# Antibody Fv design against a Caproicibacterium Hpt domain-containing protein

The binder covers a mostly helical surface of an Hpt domain-containing protein from Caproicibacterium, where acidic and hydrophobic side chains lie around a short loop. All structures and binding effects described here are predicted by computation, and none has been measured.

Target sequence (possibly one domain of the protein): MSKLTDLLNVYGADTIPTMERFLQDEEMYLDCLLSFSKDEGFQKLEAALQEKNFSAAFDDAHMLKGVAANLGLTPLYKTICVLVEALRTHDYANCDQQLHDIKIEKVRMEKIILQ

Starting Fv: VH: DVQLQESGPSLVKPSQTLSLTCSVTGDSIRGKPWSWIRKFPGNRLEYMGYVLSPESIYYNPSLKSRISITRDTSKNQYYLDLNSVTTEDTATYYCANGTPQYWGQGTLVTVSA VL: DIVLTQSPATLSVTPGNSVSLSCRASQSIGNNLHWYQQKSHESPRLLIKFASELVSGIPSRFSGSGSGTDFTLSINSVETEDFGMYFCQQADSRPPTFGGGTKLEIK

Backbone model:
Amino acid sequence: MSKLTDLLNVYGADTIPTMERFLQDEEMYLDCLLSFSKDEGFQKLEAALQEKNFSAAFDDAHMLKGVAANLGLTPLYKTICVLVEALRTHDYANCDQQLHDIKIEKVRMEKIILQ
Amino acid sequence: DVQLQESGPSLVKPSQTLSLTCSVTGDSIRGKPWSWIRKFPGNRLEYMGYVLSPESIYYNPSLKSRISITRDTSKNQYYLDLNSVTTEDTATYYCANGTPQYWGQGTLVTVSA
Amino acid sequence: DIVLTQSPATLSVTPGNSVSLSCRASQSIGNNLHWYQQKSHESPRLLIKFASELVSGIPSRFSGSGSGTDFTLSINSVETEDFGMYFCQQADSRPPTFGGGTKLEIK
Repeated sequence: MSKLTDLLNVYGADTIPTMERFLQDEEMYLDCLLSFSKDEGFQKLEAALQEKNFSAAFDDAHMLKGVAANLGLTPLYKTICVLVEALRTHDYANCDQQLHDIKIEKVRMEKIILQ
Repeated sequence: DVQLQESGPSLVKPSQTLSLTCSVTGDSIRGKPWSWIRKFPGNRLEYMGYVLSPESIYYNPSLKSRISITRDTSKNQYYLDLNSVTTEDTATYYCANGTPQYWGQGTLVTVSA
Repeated sequence: DIVLTQSPATLSVTPGNSVSLSCRASQSIGNNLHWYQQKSHESPRLLIKFASELVSGIPSRFSGSGSGTDFTLSINSVETEDFGMYFCQQADSRPPTFGGGTKLEIK
């Protein structure tokens, strides 16, 4: 068991299937995770919601959902799913709170895995 | 279903740059590593590298500074540039996901005067 | 770089017989060895991952064994659709490398 897989398990990631998907290439996984944590999509999502451009917000959130799924980041993935489904059904009442929940979970993920 | 399709010239002259495009459909290329692999005459396979983002790229040391792998997320495409080619660069070039597991059908590139 | 040596280079077999293909690594790679099949004019297809894990959708007549430096791909009762090239690949250390291949052909 590696240090990375221990941290992923502590976080609550879908570790085994995810690392099998990466052929246990932890360096590649970490490259993807670091790129995701710095992804402009989070800033673009926030800006789109502030502008009430919900079509752009959906595209941004849907993209982030796919990357979180590929990285096996289950808790973060679930928070993004909530916003994606709300946007899909044109239910905009709670978008600010849903974005806040995503930001909180992203910070938690970073503190556990990237520190 | 994710599909990868290589495109580009089939003939390149020595000393020129070999440039190929991979078009990806069925998924976004953003946030995932995408690779190039080549198969030489005689069936030897070489992993060339992958691109994840402008700041996260891996190149096989055997290709030194001759290789560049880039992407364009708005077109859902990524690219191979191999500089200063010789006849030894004649090969079938494949695009693939980063590990790889899903491969394109390949394109033969011949380097000849 | 880790060198993977495959043998034999060509293996002729009558359908219905069983075969084994060898892959040897220049240093220990644990179980991080994967097997591909490539038929003429097709892209490679992953058969076995991590030396012995059969990929979903691959027939059970394929199996893999070995660890460290010495690995084997076995095909029980070869079928006509099995003819083609077989490659091993390691992903233990960069760069990922491939064996030179074994051509499985009809006897």

Binder residues are marked HC (heavy chain) or LC (light chain), and unmarked residues belong to the target. Numbering runs sequentially along each chain. Each trial is built on and compared with the parent sequence, the best design up to that point.

## 1. HC T99→V / LC N32→K

HC T99, in CDR-H3, rests against F22 and L23, while LC N32, in CDR-L1, grazes L23 and Q24. The pair is predicted to be deleterious and is dropped. No reliable binding mode emerges. Valine keeps threonine's shape without its hydroxyl, and lysine adds length and charge, but either could be responsible.

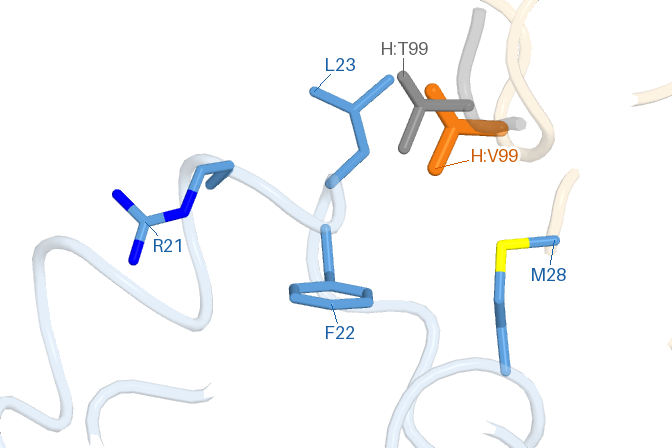
HC T99→V beside R21, F22, L23 and M28, with the old side chain in gray, the new one in orange and target residues in blue. Here and below, any dashes link polar atoms that lie close in one sampled model; the discussion ignores those that don't recur across predictions.

## 2. HC Y50→I / HC L52→M

Both positions are in CDR-H2. HC Y50 lies against M28 and hydrogen-bonds to D31, and HC L52 contacts D31, C32 and S35. These mutations are predicted to be strongly deleterious, so the parent sequence stays. The complex is too uncertain to interpret, though isoleucine cannot supply the tyrosine's hydrogen bond, which may contribute.

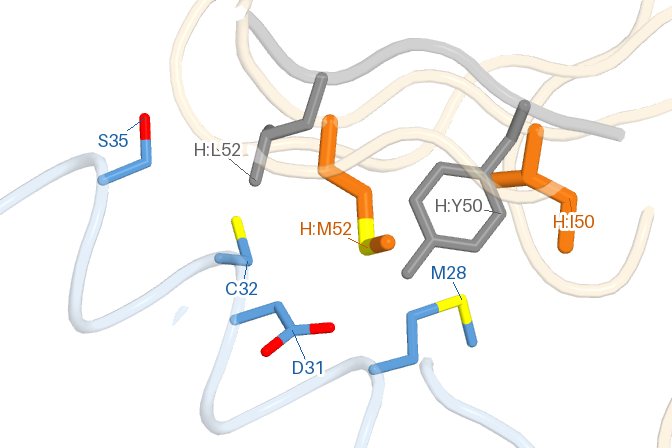
HC Y50→I and HC L52→M with M28, D31, C32 and S35.

## 3. HC K32→G / LC E53→D

HC K32, in CDR-H1, leans on N70, and LC E53, in CDR-L2, sits near the like-charged E20. The combination is predicted to be strongly deleterious and is discarded. Its placement on the target is unresolved. Glycine removes a side chain and may loosen the loop, while aspartate retains the negative charge.

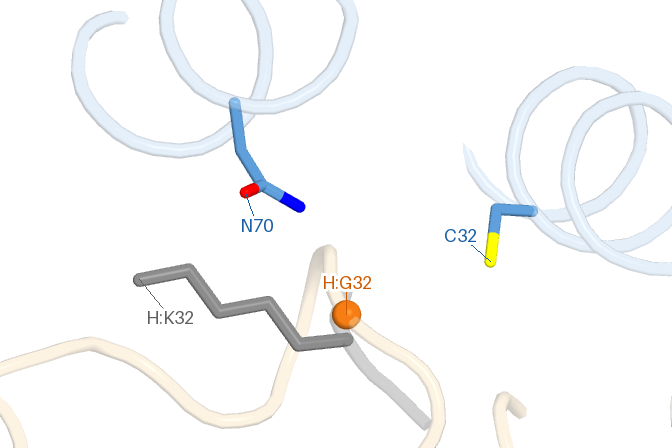
HC K32→G with C32 and N70.

## 4. HC S28→T / LC A91→N

HC S28, in CDR-H1, only brushes M63, as LC A91, in CDR-L3, does L23. Together the mutations are predicted to be strongly beneficial, and both enter the parent sequence.

HC T28 now packs against M63, and LC N91 hydrogen-bonds to the backbone of L23. Framework residue LC K49 also reaches L23, although LC R94 loses its salt bridge to D25. An added methyl group suits methionine, and an amide suits exposed loop backbone, so both mutations plausibly help.

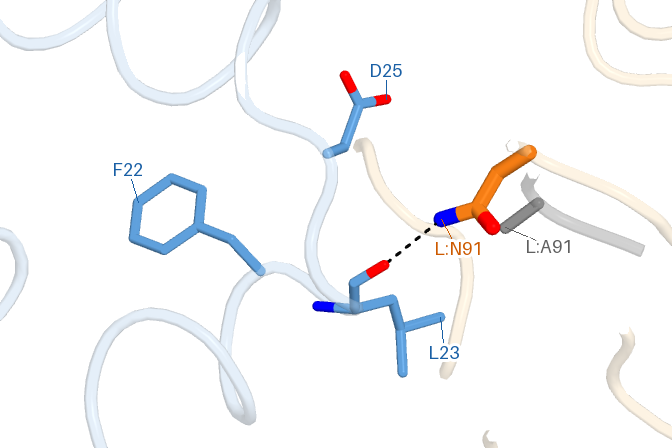
LC A91→N with F22, L23 and D25.

## 5. HC R30→K / LC N32→I

HC R30, in CDR-H1, forms a salt bridge with D39 and lies against M63. LC N32 makes marginal contact with Q24. This pair is predicted to be neutral and is not kept. HC K30 reproduces both arginine contacts, suggesting that either long, basic side chain serves. LC I32 packs against Q24 without evident gain.

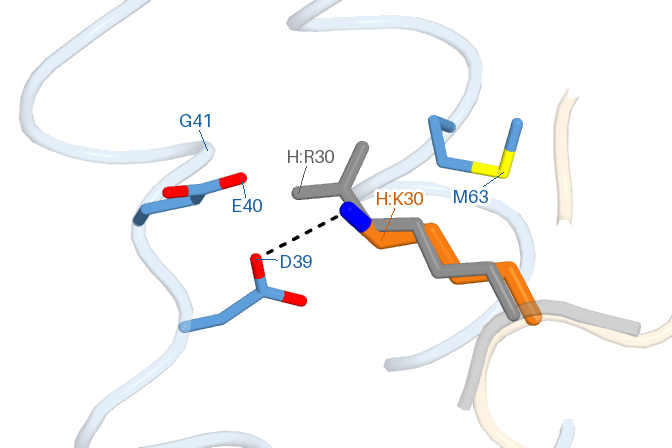
HC R30→K with D39, E40, G41 and M63.

## 6. HC K32→F / LC N91→A

HC K32 contacts N70, and LC N91 holds the backbone of L23. The result is predicted to be strongly deleterious, leaving the parent sequence unchanged. There is no dependable model of the complex. Alanine cannot make the asparagine's hydrogen bond, a possible cause, but this trial cannot separate that from the phenylalanine's effect.

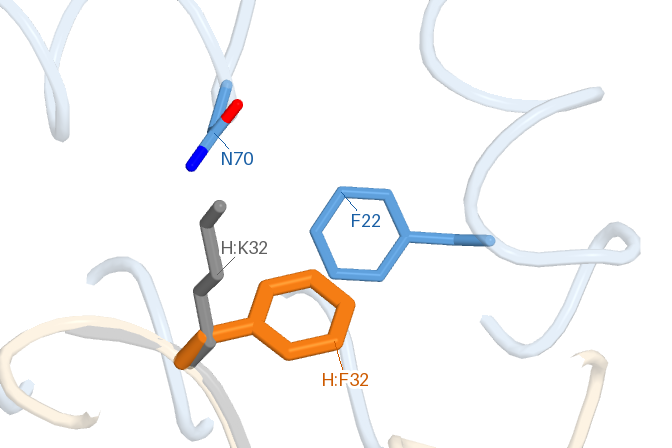
HC K32→F with F22 and N70.

## 7. HC G98→V / LC E53→K

HC G98, in CDR-H3, just reaches M28, and LC E53 remains close to E20. The prediction is that the pair is strongly deleterious, and neither mutation is retained.

The new contacts look attractive: HC V98 packs against L23 and M28, and LC K53 forms a salt bridge with E20. LC N91 also packs against L23, and LC R94 regains D25. However, HC T99 loses F22, and LC H34 and LC K49 both lose L23. Added bulk at the glycine may displace the target loop from its other partners.

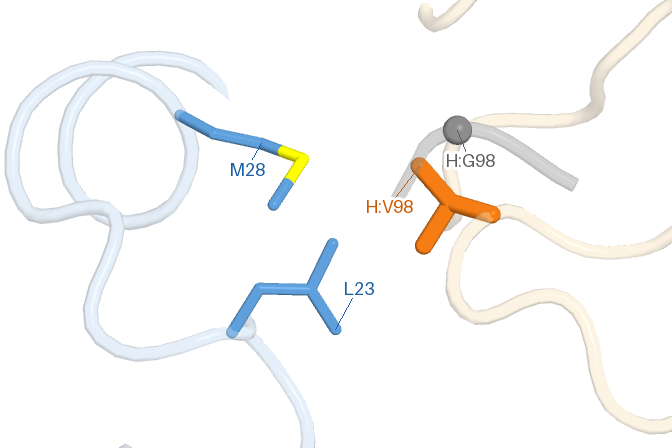
HC G98→V with L23 and M28.

## 8. HC K32→F / HC L52→F

HC K32 sits against N70, and HC L52 against D31, C32 and S35. The two phenylalanines are predicted to be beneficial and are carried forward.

HC F32 packs against R21 and F22, while HC F52 covers C32 and S35. HC P33 gains F22, the backbone of HC G31 hydrogen-bonds to N70, and HC S56 bonds to the backbone of D31, though HC T28 loses M63. The rings probably cover this partly hydrophobic surface more fully. Since HC F32 also appears in trial 6, the loss there may reflect LC N91→A or the absence of HC F52.

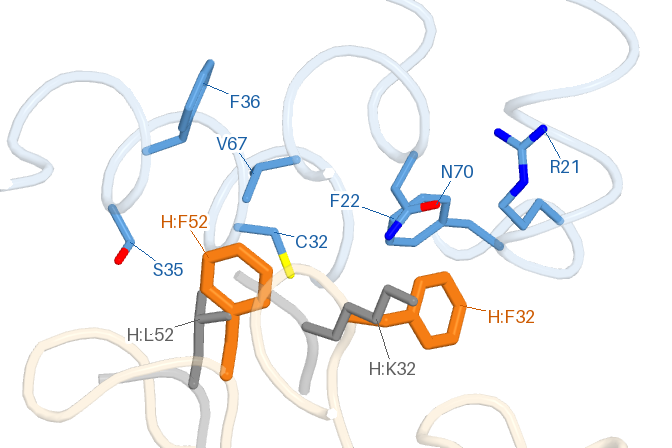
HC K32→F and HC L52→F with R21, F22, C32, S35, F36, V67 and N70.

## 9. HC F32→K / LC N91→G

HC F32 lies on R21 and F22, and LC N91 bonds to the L23 backbone. Replacing both is predicted to be strongly deleterious, so the parent sequence stands. HC K32 returns to N70, and LC G91 makes no lasting contact. HC Q101 picks up L23, but apparently cannot offset the lost aromatic packing and hydrogen bond.

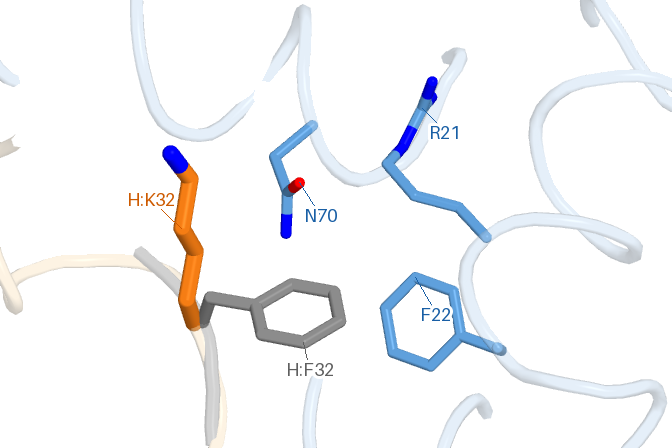
HC F32→K with R21, F22 and N70.

## 10. HC F32→N / LC R94→K

HC F32 contacts R21 and F22. LC R94, in CDR-L3, packs against E27 and forms salt bridges with E27 and D31. This variant is predicted to be strongly deleterious and is set aside.

HC N32 only skims N70, and LC K94 keeps the D31 bridge and the packing on E27 but loses the E27 bridge. HC Q101 gains L23, and LC E53 is no longer near E20. Arginine's broad guanidinium group may span two carboxylates better than lysine can, though the missing ring could matter as much.

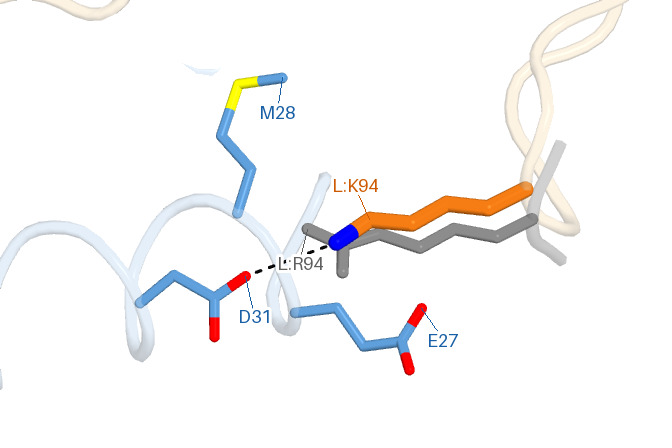
LC R94→K with E27, M28 and D31.

## 11. HC S56→R / LC R94→Y

HC S56, in CDR-H2, hydrogen-bonds to the D31 backbone, and LC R94 bridges E27 and D31. The mutations are predicted to be strongly deleterious and are not adopted. No trustworthy binding mode results. Tyrosine removes the charge paired with both acids, and arginine may be too large for the serine's site.

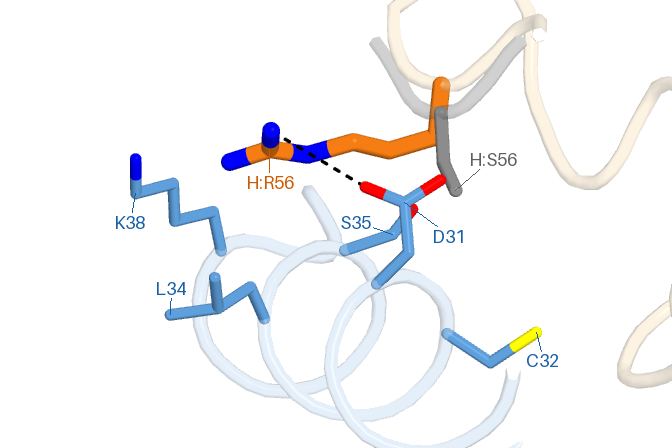
HC S56→R with D31, C32, L34, S35 and K38.

## 12. HC G31→L / LC N32→K

HC G31, in CDR-H1, bonds to N70 through its backbone, and LC N32 now hydrogen-bonds to Q24. This pair is predicted to be beneficial and joins the parent sequence.

HC L31 keeps the N70 bond and adds packing against G66 and V67. LC K32 bonds to the backbone of Q24, and HC T28 regains M63. Leucine likely fills the space that G66, having no side chain, leaves on the helix. The lysine's share is unclear, as it also appears in the deleterious pair of trial 1.

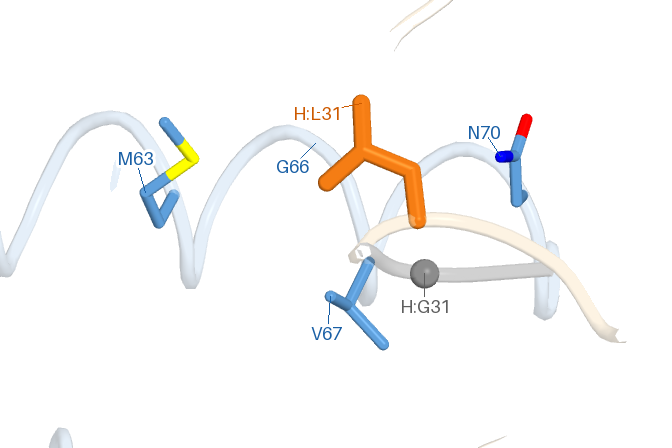
HC G31→L with M63, G66, V67 and N70.

## 13. HC L31→I / HC S56→F

HC L31 contacts G66, V67 and N70, while HC S56 holds the D31 backbone. The change is predicted to be deleterious and is rejected.

HC I31 preserves the leucine's contacts and also packs against N70. HC F56 spreads over D31, L34, S35 and K38 but gives up the hydrogen bond, and HC T28 loses M63. The extra packing, largely on polar residues, may not repay those losses.

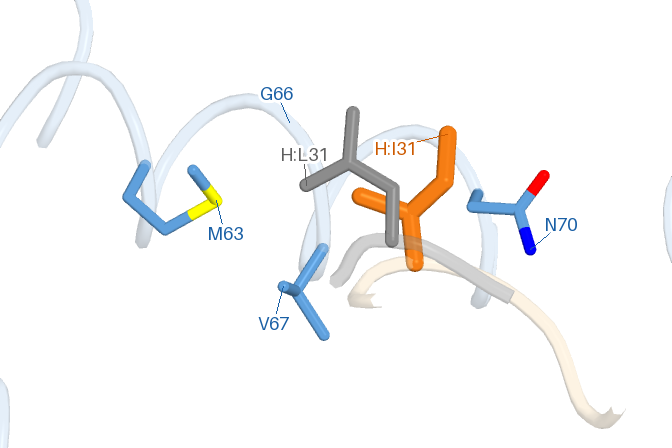
HC L31→I with M63, G66, V67 and N70.

## 14. HC S56→R / LC K49→I

HC S56 bonds to the D31 backbone, and LC K49 lies against L23. Once combined, the mutations are predicted to be strongly deleterious, and the parent sequence is retained. The binder's position is uncertain. HC S56→R is shared with trial 11, which casts suspicion on it, but it is never tested alone.

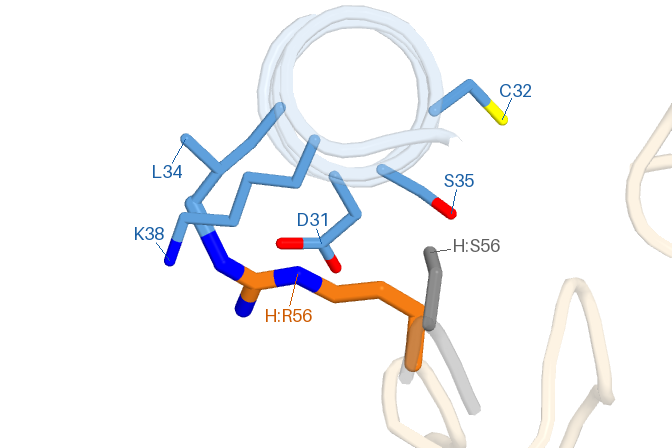
HC S56→R with D31, C32, L34, S35 and K38.

## 15. HC F32→Y / LC R94→D

HC F32 rests on R21 and F22, and LC R94 pairs with E27 and D31. These mutations are predicted to be strongly deleterious and are left out. The model settles on no reliable complex. Aspartate would put a negative charge beside two acids, a likely source of repulsion, so the tyrosine cannot be judged separately.

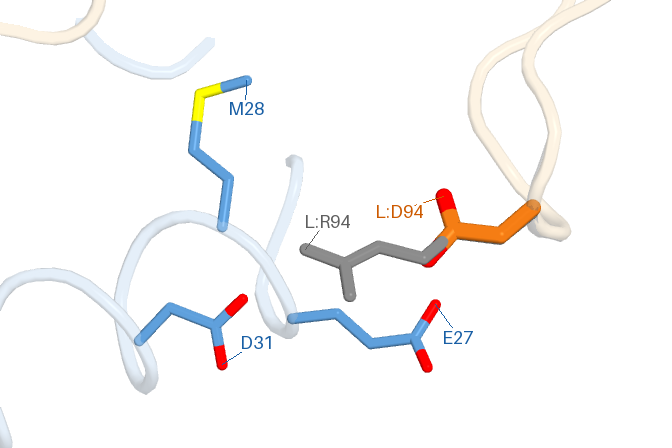
LC R94→D with E27, M28 and D31, with the variant laid onto the parent sequence's pose.

## The best design

The best design comes from trial 12 and carries HC S28→T / HC G31→L / HC K32→F / HC L52→F / LC N32→K / LC A91→N. Its interface is modelled with confidence, and it is predicted to be a large improvement on the start.

Final Fv: VH: DVQLQESGPSLVKPSQTLSLTCSVTGDTIRLFPWSWIRKFPGNRLEYMGYVFSPESIYYNPSLKSRISITRDTSKNQYYLDLNSVTTEDTATYYCANGTPQYWGQGTLVTVSA VL: DIVLTQSPATLSVTPGNSVSLSCRASQSIGNKLHWYQQKSHESPRLLIKFASELVSGIPSRFSGSGSGTDFTLSINSVETEDFGMYFCQQNDSRPPTFGGGTKLEIK

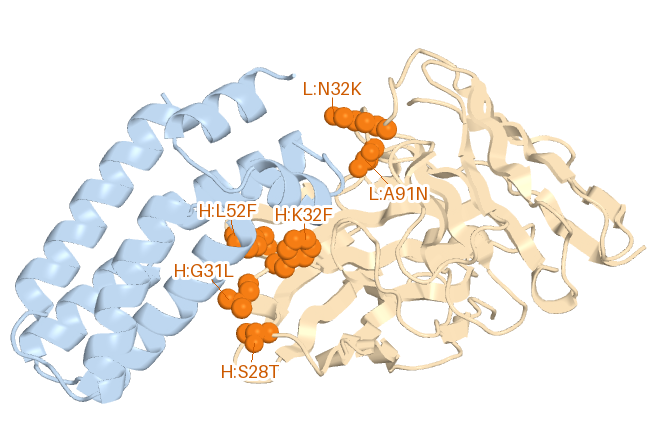
The whole final complex, with the target in pale blue, the binder in pale orange and side chains that differ from the start as orange spheres.

## What the target wants from a binder

The predictions favor hydrophobic coverage from the heavy chain: leucine at HC 31 over G66 and V67, phenylalanine at HC 32 on R21 and F22, and phenylalanine at HC 52 on C32 and S35. HC T28, HC P33 and HC Y50 extend this packing to M63 and M28. HC T99, LC H34, LC K49 and LC F50 surround L23.

They also favor hydrogen bonds to the target backbone, from LC N91 to L23, LC K32 to Q24 and HC S56 to D31. The acids call for basic partners: arginine at LC 94 for E27 and D31, and arginine or lysine at HC 30 for D39.

Because every trial pairs two mutations, the cautions for individual positions are inferences. The predictions argue against shortening LC N91, replacing LC R94, HC Y50 or HC F32, and adding bulk at HC G98 or HC S56. New contacts appear to be of little value when they cost the existing hold on F22 and L23.